The starting design was an antibody Fv that sat across several strands and adjoining loops of its target, a DUF6984 domain-containing protein from the Rhizobium/Agrobacterium group. All structures and effects on binding described here came from computational prediction, and none was measured at the bench.

Target sequence: MSQAWRDLTNSERQLIELLLAKEFPGAHALRSQLETAKVSAIDAEGSLQFRVSGALANVQQRVPTEGYYFDTEGVDYRPAVNVLLHVVEGKLHELEVYKDDGSAIETSLNAVDISRFHLP

Starting design: VH: QVQLQESGPGLVKPSQTLSLTCSFSGFSLSKRSIGVGWIRQPSGKGLEWLAHIFGDDEKYYNPSLKSRLTISKDTSKNQVSLKITSVTAADTAVYFCARANFSNQRFLSWGQGTLVTVSS VL: DIQMTQSTSSLSASVGDRVTITCRASQSISGALNWYQQKPGKAVKLLIYWASQLYSGVPSRFSGSGSGTDYTLTISSLQQEDFATYFCQQGYSTSLTFGQGTKLEIK

In silico complex, binder last:
Amino acid sequence: MSQAWRDLTNSERQLIELLLAKEFPGAHALRSQLETAKVSAIDAEGSLQFRVSGALANVQQRVPTEGYYFDTEGVDYRPAVNVLLHVVEGKLHELEVYKDDGSAIETSLNAVDISRFHLP
Amino acid sequence: QVQLQESGPGLVKPSQTLSLTCSFSGFSLSKRSIGVGWIRQPSGKGLEWLAHIFGDDEKYYNPSLKSRLTISKDTSKNQVSLKITSVTAADTAVYFCARANFSNQRFLSWGQGTLVTVSS
Amino acid sequence: DIQMTQSTSSLSASVGDRVTITCRASQSISGALNWYQQKPGKAVKLLIYWASQLYSGVPSRFSGSGSGTDYTLTISSLQQEDFATYFCQQGYSTSLTFGQGTKLEIK
Repeated sequence: MSQAWRDLTNSERQLIELLLAKEFPGAHALRSQLETAKVSAIDAEGSLQFRVSGALANVQQRVPTEGYYFDTEGVDYRPAVNVLLHVVEGKLHELEVYKDDGSAIETSLNAVDISRFHLP
Repeated sequence: QVQLQESGPGLVKPSQTLSLTCSFSGFSLSKRSIGVGWIRQPSGKGLEWLAHIFGDDEKYYNPSLKSRLTISKDTSKNQVSLKITSVTAADTAVYFCARANFSNQRFLSWGQGTLVTVSS
Repeated sequence: DIQMTQSTSSLSASVGDRVTITCRASQSISGALNWYQQKPGKAVKLLIYWASQLYSGVPSRFSGSGSGTDYTLTISSLQQEDFATYFCQQGYSTSLTFGQGTKLEIK
């Protein structure tokens, strides 16, 4: 059962803007879609499905929109939390969140300081 | 804990179809960016990527082998299958399956491998 | 396809040595470089992803660096259990390729 549709939080918006900051074909259209986007949570990890309007992005393949953070401060074992933005048929479709080892995420995307987020 | 196990025929005659199955546990193919890939290694040689399939059923094939490869999944059984048609002696190798992340396309956990010999 | 070259096929070193293994891509791969360890009779293990990020459970004596086309794997103080073959792999293109491997032999 999906959650109700809502606006992005400030943290979610800042992160997605960071993911879309790189220039690539279709990036401008995707950034414009974000301005009025609605989202719904689809899992416990914080993944979001999108509902957007506006011009379709002219993208031919999966876009290079991903990053990661570490949700623990441990020095010996630090599985990454991966965050990927998926575009389907020219529209923002899903923000996917998953941890490398499948364990529970200890610090959620909404609680992590954006400055600690790593872009490849 | 993530585990993967390859199974295959051991011996295949030239021109036949090689069928391989990867059975896995400790994760499911429910996320877009989590997948299973196939890599092979001829005796005394390096690693060659063959194909991978992700939770959204997106499939990627080594372009030099694409016409001979078919990858599929059975989500309810936690299995991924690979078929290679028209085999020759050049297809003799150890075949590995591995959990794949779409993020920089890395192979996180690998099976032990299964030897397939193509011989008359 | 992006060619991945490990110029050294075999390397001998003693326990305690600092060892460096190199990997070069035929074009820029923007840090999408992974390192793997293969020991005889054992499953292949991921060591390093995104050129420099240590995978979970990998000893801290392993590190990776590089950018563009040139990447290195370093073992700061070689241990007996580090005898293995090491492969680099680019994850930049949709056609994944591995280096030929570097076999590390312990004296």

Numbering runs sequentially along each chain, without an antibody scheme. Binder residues are marked HC (heavy chain) or LC (light chain), and unmarked ones belong to the target.

In CDR-H1, HC Lys31 formed salt bridges with Asp43 and Glu45, HC Arg32 paired with Glu94, and HC Ser33 hydrogen-bonded to His86 and Glu96. CDR-H3 held Asp100 through HC Arg99, HC Asn101 and HC Arg106, and both loops met Tyr98. LC Trp50 and LC Gln53 lay against Tyr68.

Round 1 tried HC K31R/LC Y49N, which the calculation disfavored. HC Arg31 kept the salt bridge to Asp43 but traded Glu45 for Glu96 and gave up the lysine's contacts with Val97 and Tyr98. HC Arg32 and HC Ser33 also lost their backbone hydrogen bonds to Glu96, suggesting that the bulkier cation unsettled the loop. The framework substitution at LC 49 removed only glancing contacts, though its share could not be separated.

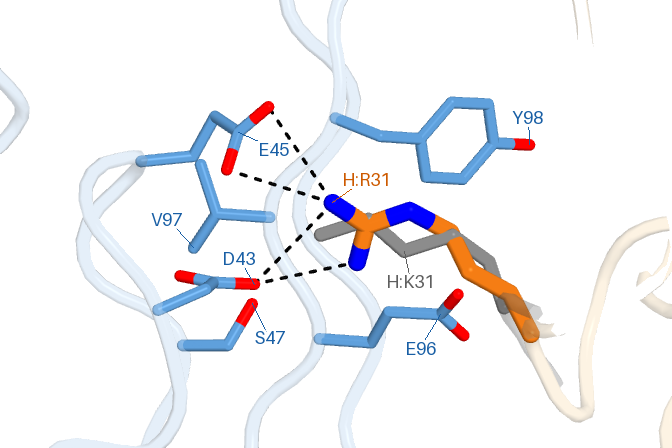
HC K31R near Asp43, Glu45, Glu96 and Tyr98, with the old side chain gray, the new one orange and target residues blue. Only one of the repeated predictions is pictured each time, with dashes for its possible hydrogen bonds; some don't hold up in repeat predictions, and the text doesn't count them.

LC W50D, in round 2, gave a far poorer predicted binder. The tryptophan had spread over Glu66, Tyr68 and Pro120, and the variant could not be placed reliably on the target. Aspartate probably both removed a broad packing surface and brought a negative charge close to Glu66.

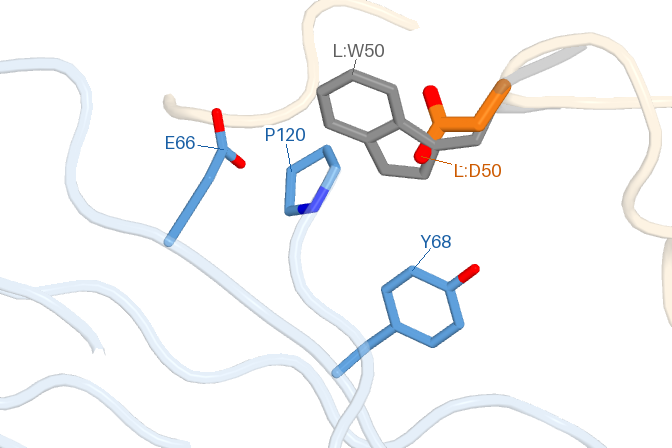
LC W50D laid onto the earlier design's pose, beside target Glu66, Tyr68 and Pro120.

Round 3 combined HC Y60D/N104S and was disfavored, leaving the starting design in place. HC Tyr60 had only brushed Arg62, and the aspartate made no lasting contact, while HC 104 grazed Glu66 with either side chain. These small differences did not explain the result.

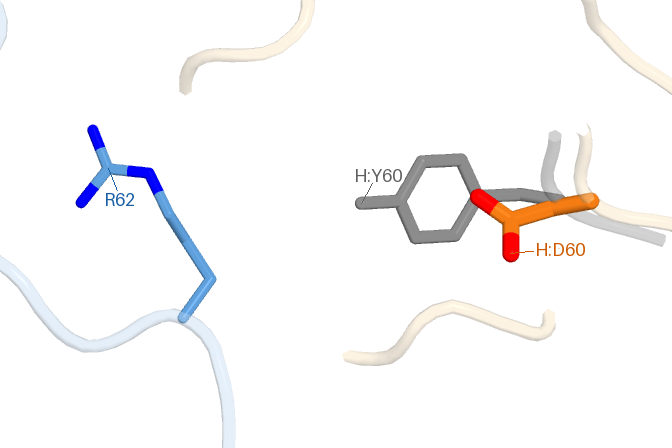
HC Y60D with target Arg62.

In round 4, HC F102R produced a better predicted binder and was carried forward. The phenylalanine had rested on Arg62, whereas the arginine packed against Leu84. Next door, HC Ser103 gained packing on Asn82 and a backbone hydrogen bond to Tyr98. No new salt bridge appeared, so the benefit may have come from a long, flexible side chain letting CDR-H3 settle against the strands.

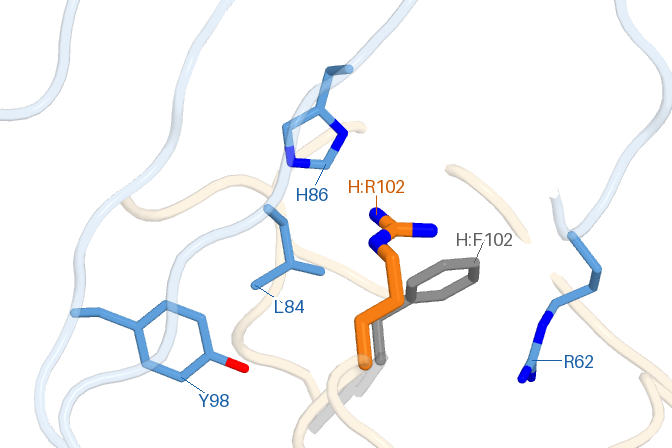
HC F102R among target Arg62, Leu84, His86 and Tyr98.

Round 5 added HC S103T/LC Y55F to that design and was strongly disfavored. HC Thr103 touched Glu66 and Leu84 and hydrogen-bonded to Asn82, but lacked the serine's hydrogen bonds to Tyr98. LC Phe55 lost the tyrosine's faint contact with Asp100. Threonine's extra methyl group may have fitted poorly against the strands, although neither substitution was tried alone.

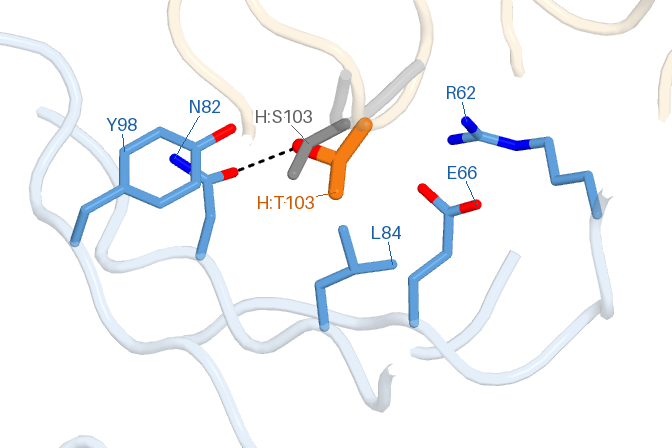
HC S103T with target Glu66, Asn82, Leu84 and Tyr98.

With LC Q53F, round 6 yielded a much poorer predicted binder. Phenylalanine still lay against Tyr68 and Phe70 but could not replace the glutamine's hydrogen bond to Tyr68. Farther off, HC Arg102 left Leu84, and HC Lys31 and HC Ser103 lost contacts with Tyr98. The rigid ring perhaps disturbed the seating of the whole Fv.

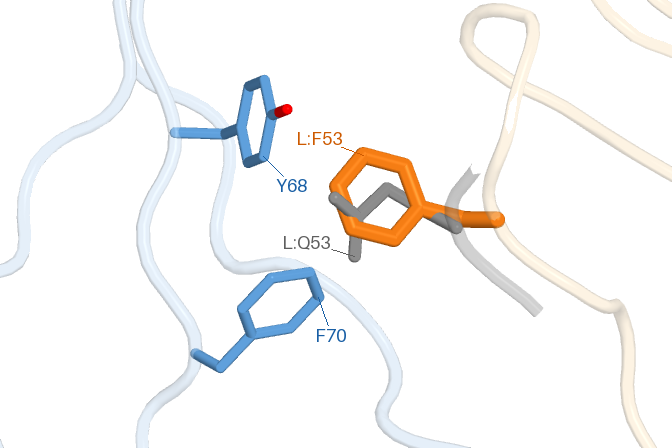
LC Q53F beside target Tyr68 and Phe70.

Round 7 tested HC R99S/LC S56R, which the calculation heavily disfavored. HC Arg99 had hydrogen-bonded to the backbone of Asp100, and serine was presumably too short to reach it. LC Arg56 made firmer contact with Tyr77, but HC Lys31 and HC Ser103 again lost contacts with Tyr98. Losing the link to Asp100 was a plausible cause, though the pairing left that open.

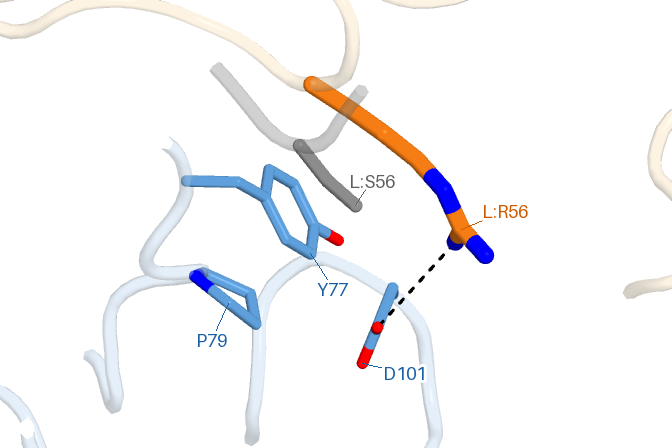
LC S56R near target Tyr77, Pro79 and Asp101.

Round 8 tested LC A32Y/T94S, which the calculation favored, and both joined HC F102R in the best design so far. LC Ala32 had made no stable contact, whereas the tyrosine hydrogen-bonded to Glu66 and packed against Glu66 and Pro120, extending the patch covered by LC Trp50. LC 94 stayed off the target before and after, and HC Lys31 lost its contacts with Val97 and Tyr98. The tyrosine looked the likelier contributor, but no variant isolated it.

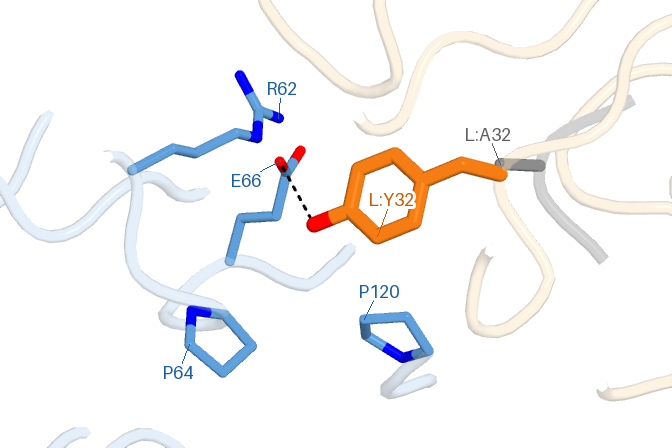
LC A32Y with target Arg62, Pro64, Glu66 and Pro120.

HC S33N, in round 9, made a far poorer predicted binder. The serine had hydrogen-bonded to Glu96 while tucked against Tyr98, and with asparagine no dependable binding arrangement emerged. The site seemed to suit a small hydroxyl much better than a longer amide.

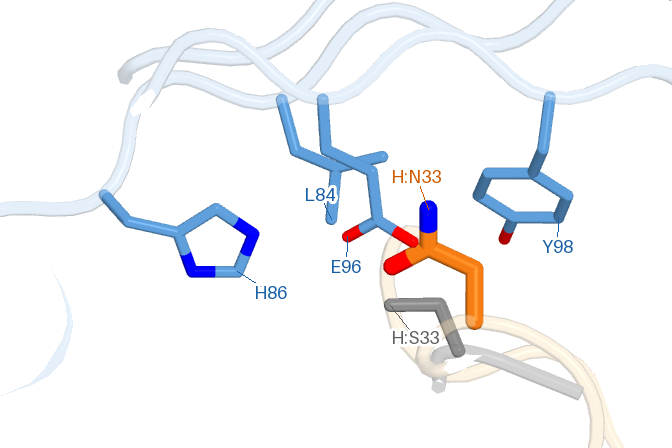
HC S33N laid onto the earlier design's pose, among target Leu84, His86, Glu96 and Tyr98.

In round 10, LC Y32A/Q53K was strongly disfavored. It removed the tyrosine that had covered Glu66 and Pro120, along with the glutamine that had met Tyr68 and Phe70, and the Fv's position became uncertain. Disrupting both light-chain footholds together probably cost too much, and the lysine's own effect remained unknown.

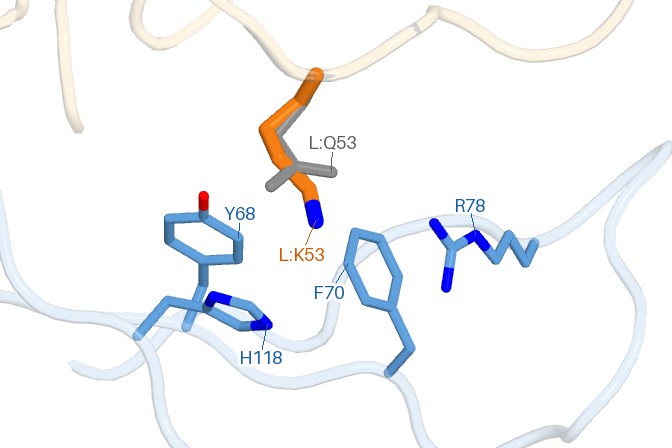
LC Q53K laid onto the earlier design's pose, near target Tyr68, Phe70, Arg78 and His118.

Round 11 tried HC S33N/L108V and gave a much poorer predicted binder. The Fv shifted, with HC Asn33 still against Tyr98 but bonded to Glu96 only through the backbone. HC Val108 lost the leucine's packing on Asp100, HC Ile34 left Tyr98, and HC Asn101 let go of both Tyr98 and Asp100. Since HC S33N had been so damaging alone, the valine was not necessarily to blame.

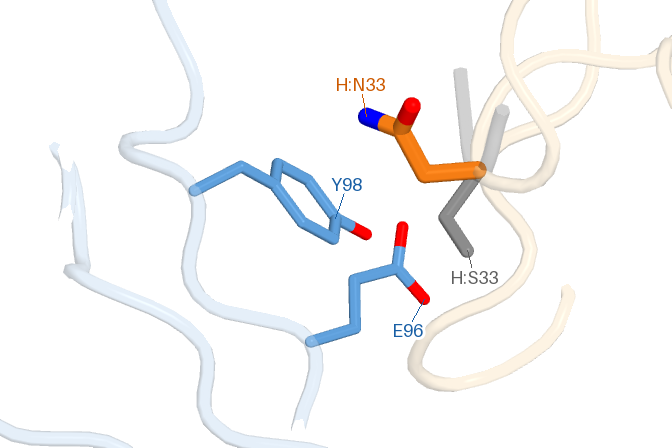
HC S33N beside target Glu96 and Tyr98.

LC Q53A was disfavored in round 12. Alanine lost the hydrogen bond and packing at Tyr68 and only skimmed Phe70. The penalty was milder than the one for phenylalanine in the earlier background, hinting that a gap here was easier to tolerate than an ill-fitting ring.

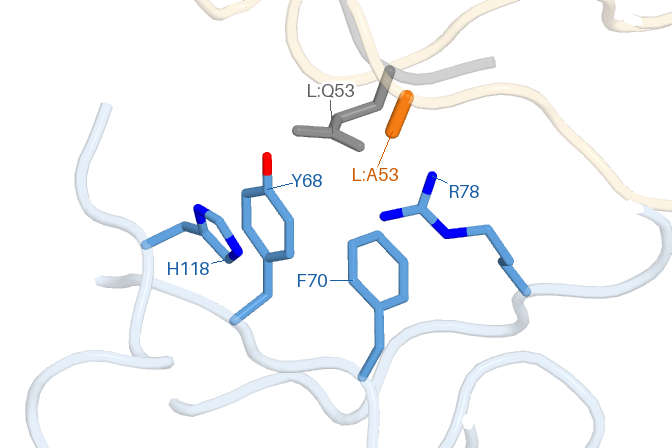
LC Q53A with target Tyr68, Phe70, Arg78 and His118.

Round 13 introduced HC S103F, and the calculation disfavored it by a wide margin. The serine had sat against Asn82 and hydrogen-bonded to Tyr98. Phenylalanine instead lay on Leu84 and His86, with a backbone hydrogen bond to Arg62, and the Fv moved. Some new contacts formed, but HC Asn101 lost its bond to Asp100. As with threonine, the likely trouble was too much bulk for this position.

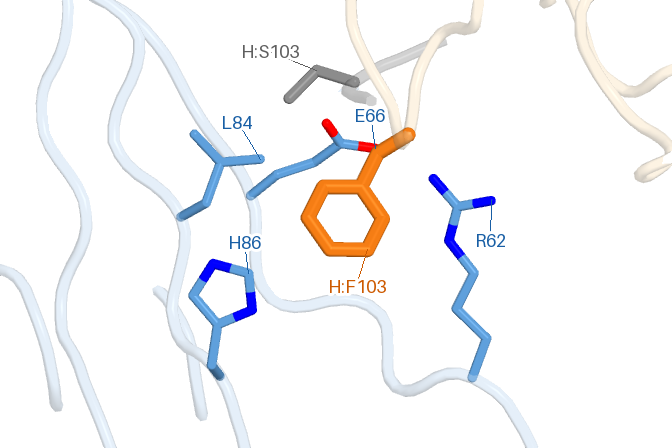
HC S103F with the old binder laid onto the new pose, near target Arg62, Glu66, Leu84 and His86.

HC R32D, in round 14, was a far poorer predicted binder. The arginine had packed against His86 and formed salt bridges with Glu94 and Glu96, and the variant found no convincing placement. An aspartate facing those glutamates would be expected to turn attraction into repulsion.

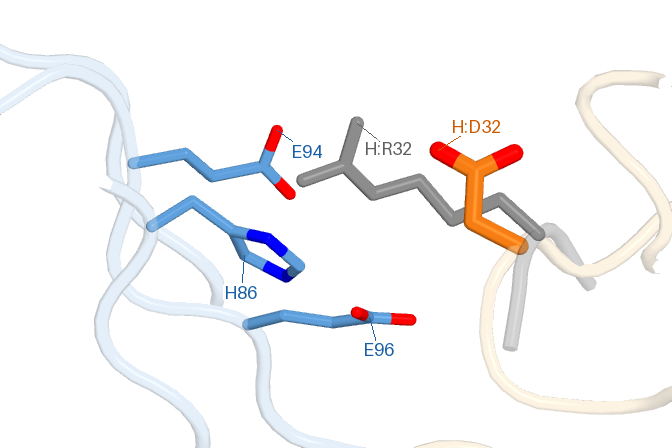
HC R32D laid onto the earlier design's pose, beside target His86, Glu94 and Glu96.

Round 15 combined HC R32K/S103F and was heavily disfavored. HC Lys32 kept the salt bridge to Glu94 but lost the arginine's contacts with His86 and Glu96, while HC Phe103 rested on His86. The Fv shifted, and CDR-H3 lost contacts with Asp100, Leu84 and Glu66. The phenylalanine alone had already caused a large drop, so this said little about lysine.

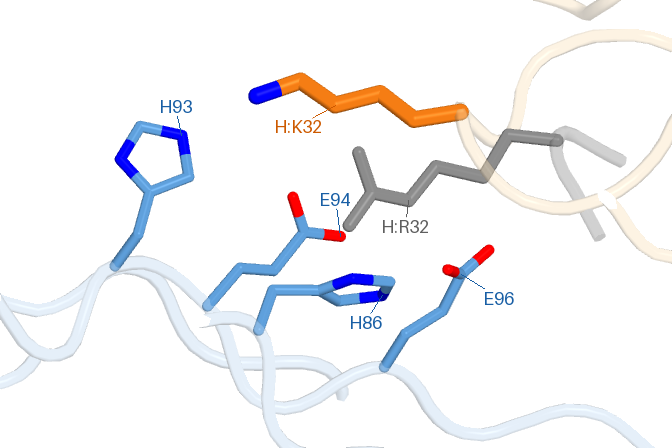
HC R32K among target His86, His93, Glu94 and Glu96.

In round 16, HC N101S was favored and entered the best design so far. The asparagine had packed on Tyr98 and hydrogen-bonded to Asp100, whereas serine hydrogen-bonded to both. HC Ile34 gained packing on Asp100, HC Arg102 reached His86, and HC Ser103 exchanged a hydrogen bond to Tyr98 for one to Glu66. The smaller residue probably let both heavy-chain loops fit more closely without giving up the polar link.

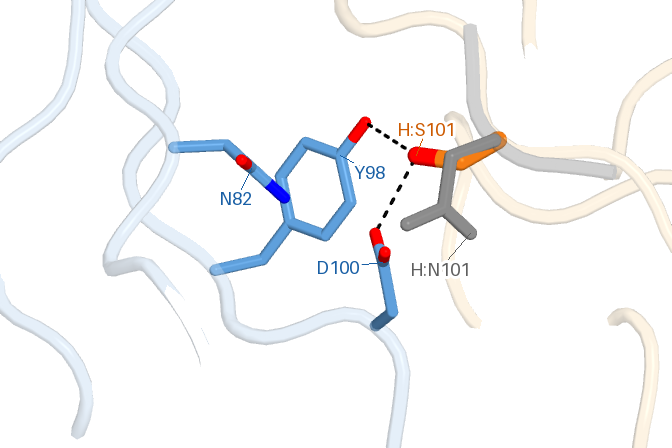
HC N101S with target Asn82, Tyr98 and Asp100.

Round 17 tried LC Y49I, which left predicted binding about the same and was not kept. The tyrosine had only grazed Phe70, Arg78 and Ala80, and isoleucine made no persistent contact. LC Tyr55 gained a hydrogen bond and packing at Asp100 while LC Gln53 lost its hydrogen bond to Tyr68, changes that may have offset each other.

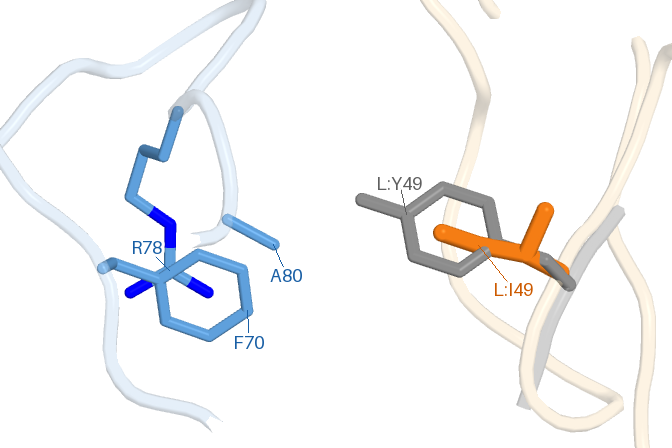
LC Y49I near target Phe70, Arg78 and Ala80.

The best design overall came from round 16 and carried HC N101S/F102R with LC A32Y/T94S. It was a far better predicted binder than the start, and its interface was modelled with confidence.

Final design: VH: QVQLQESGPGLVKPSQTLSLTCSFSGFSLSKRSIGVGWIRQPSGKGLEWLAHIFGDDEKYYNPSLKSRLTISKDTSKNQVSLKITSVTAADTAVYFCARASRSNQRFLSWGQGTLVTVSS VL: DIQMTQSTSSLSASVGDRVTITCRASQSISGYLNWYQQKPGKAVKLLIYWASQLYSGVPSRFSGSGSGTDYTLTISSLQQEDFATYFCQQGYSSSLTFGQGTKLEIK

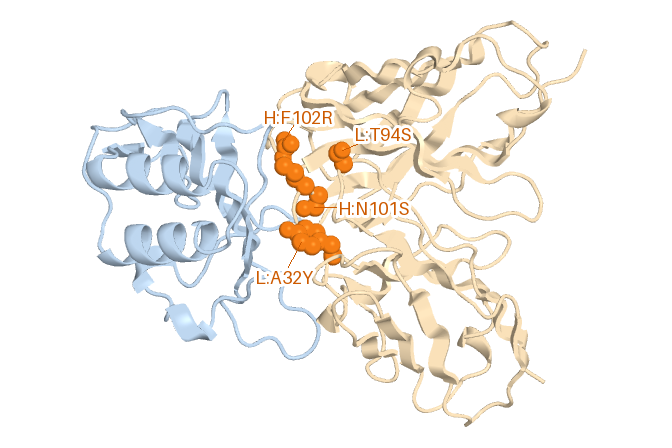
The whole final complex, with the target pale blue, the binder pale orange and side chains that differ from the start as orange spheres.

For this target, the predictions favored positive charge in CDR-H1 facing the acidic surface, with lysine at HC 31 for Asp43 and Glu45 and arginine at HC 32 for Glu94 and Glu96. Around Tyr98, they preferred small hydrogen-bonding side chains, namely serines at HC 33, HC 101 and HC 103. Arginine suited HC 102, where it lay along Leu84 and His86, and the best design kept HC Arg99 and HC Arg106 on Asp100.

On the light chain, the favored design covered Glu66 and Pro120 with the aromatic rings of LC Trp50 and LC Tyr32, and glutamine fitted best at LC 53 against Tyr68 and Phe70. The predictions argued most strongly against aspartate at HC 32 or LC 50, next to the target's glutamates, against larger side chains at HC 33 or HC 103, and against phenylalanine at LC 53, even with aromatic neighbors on the target.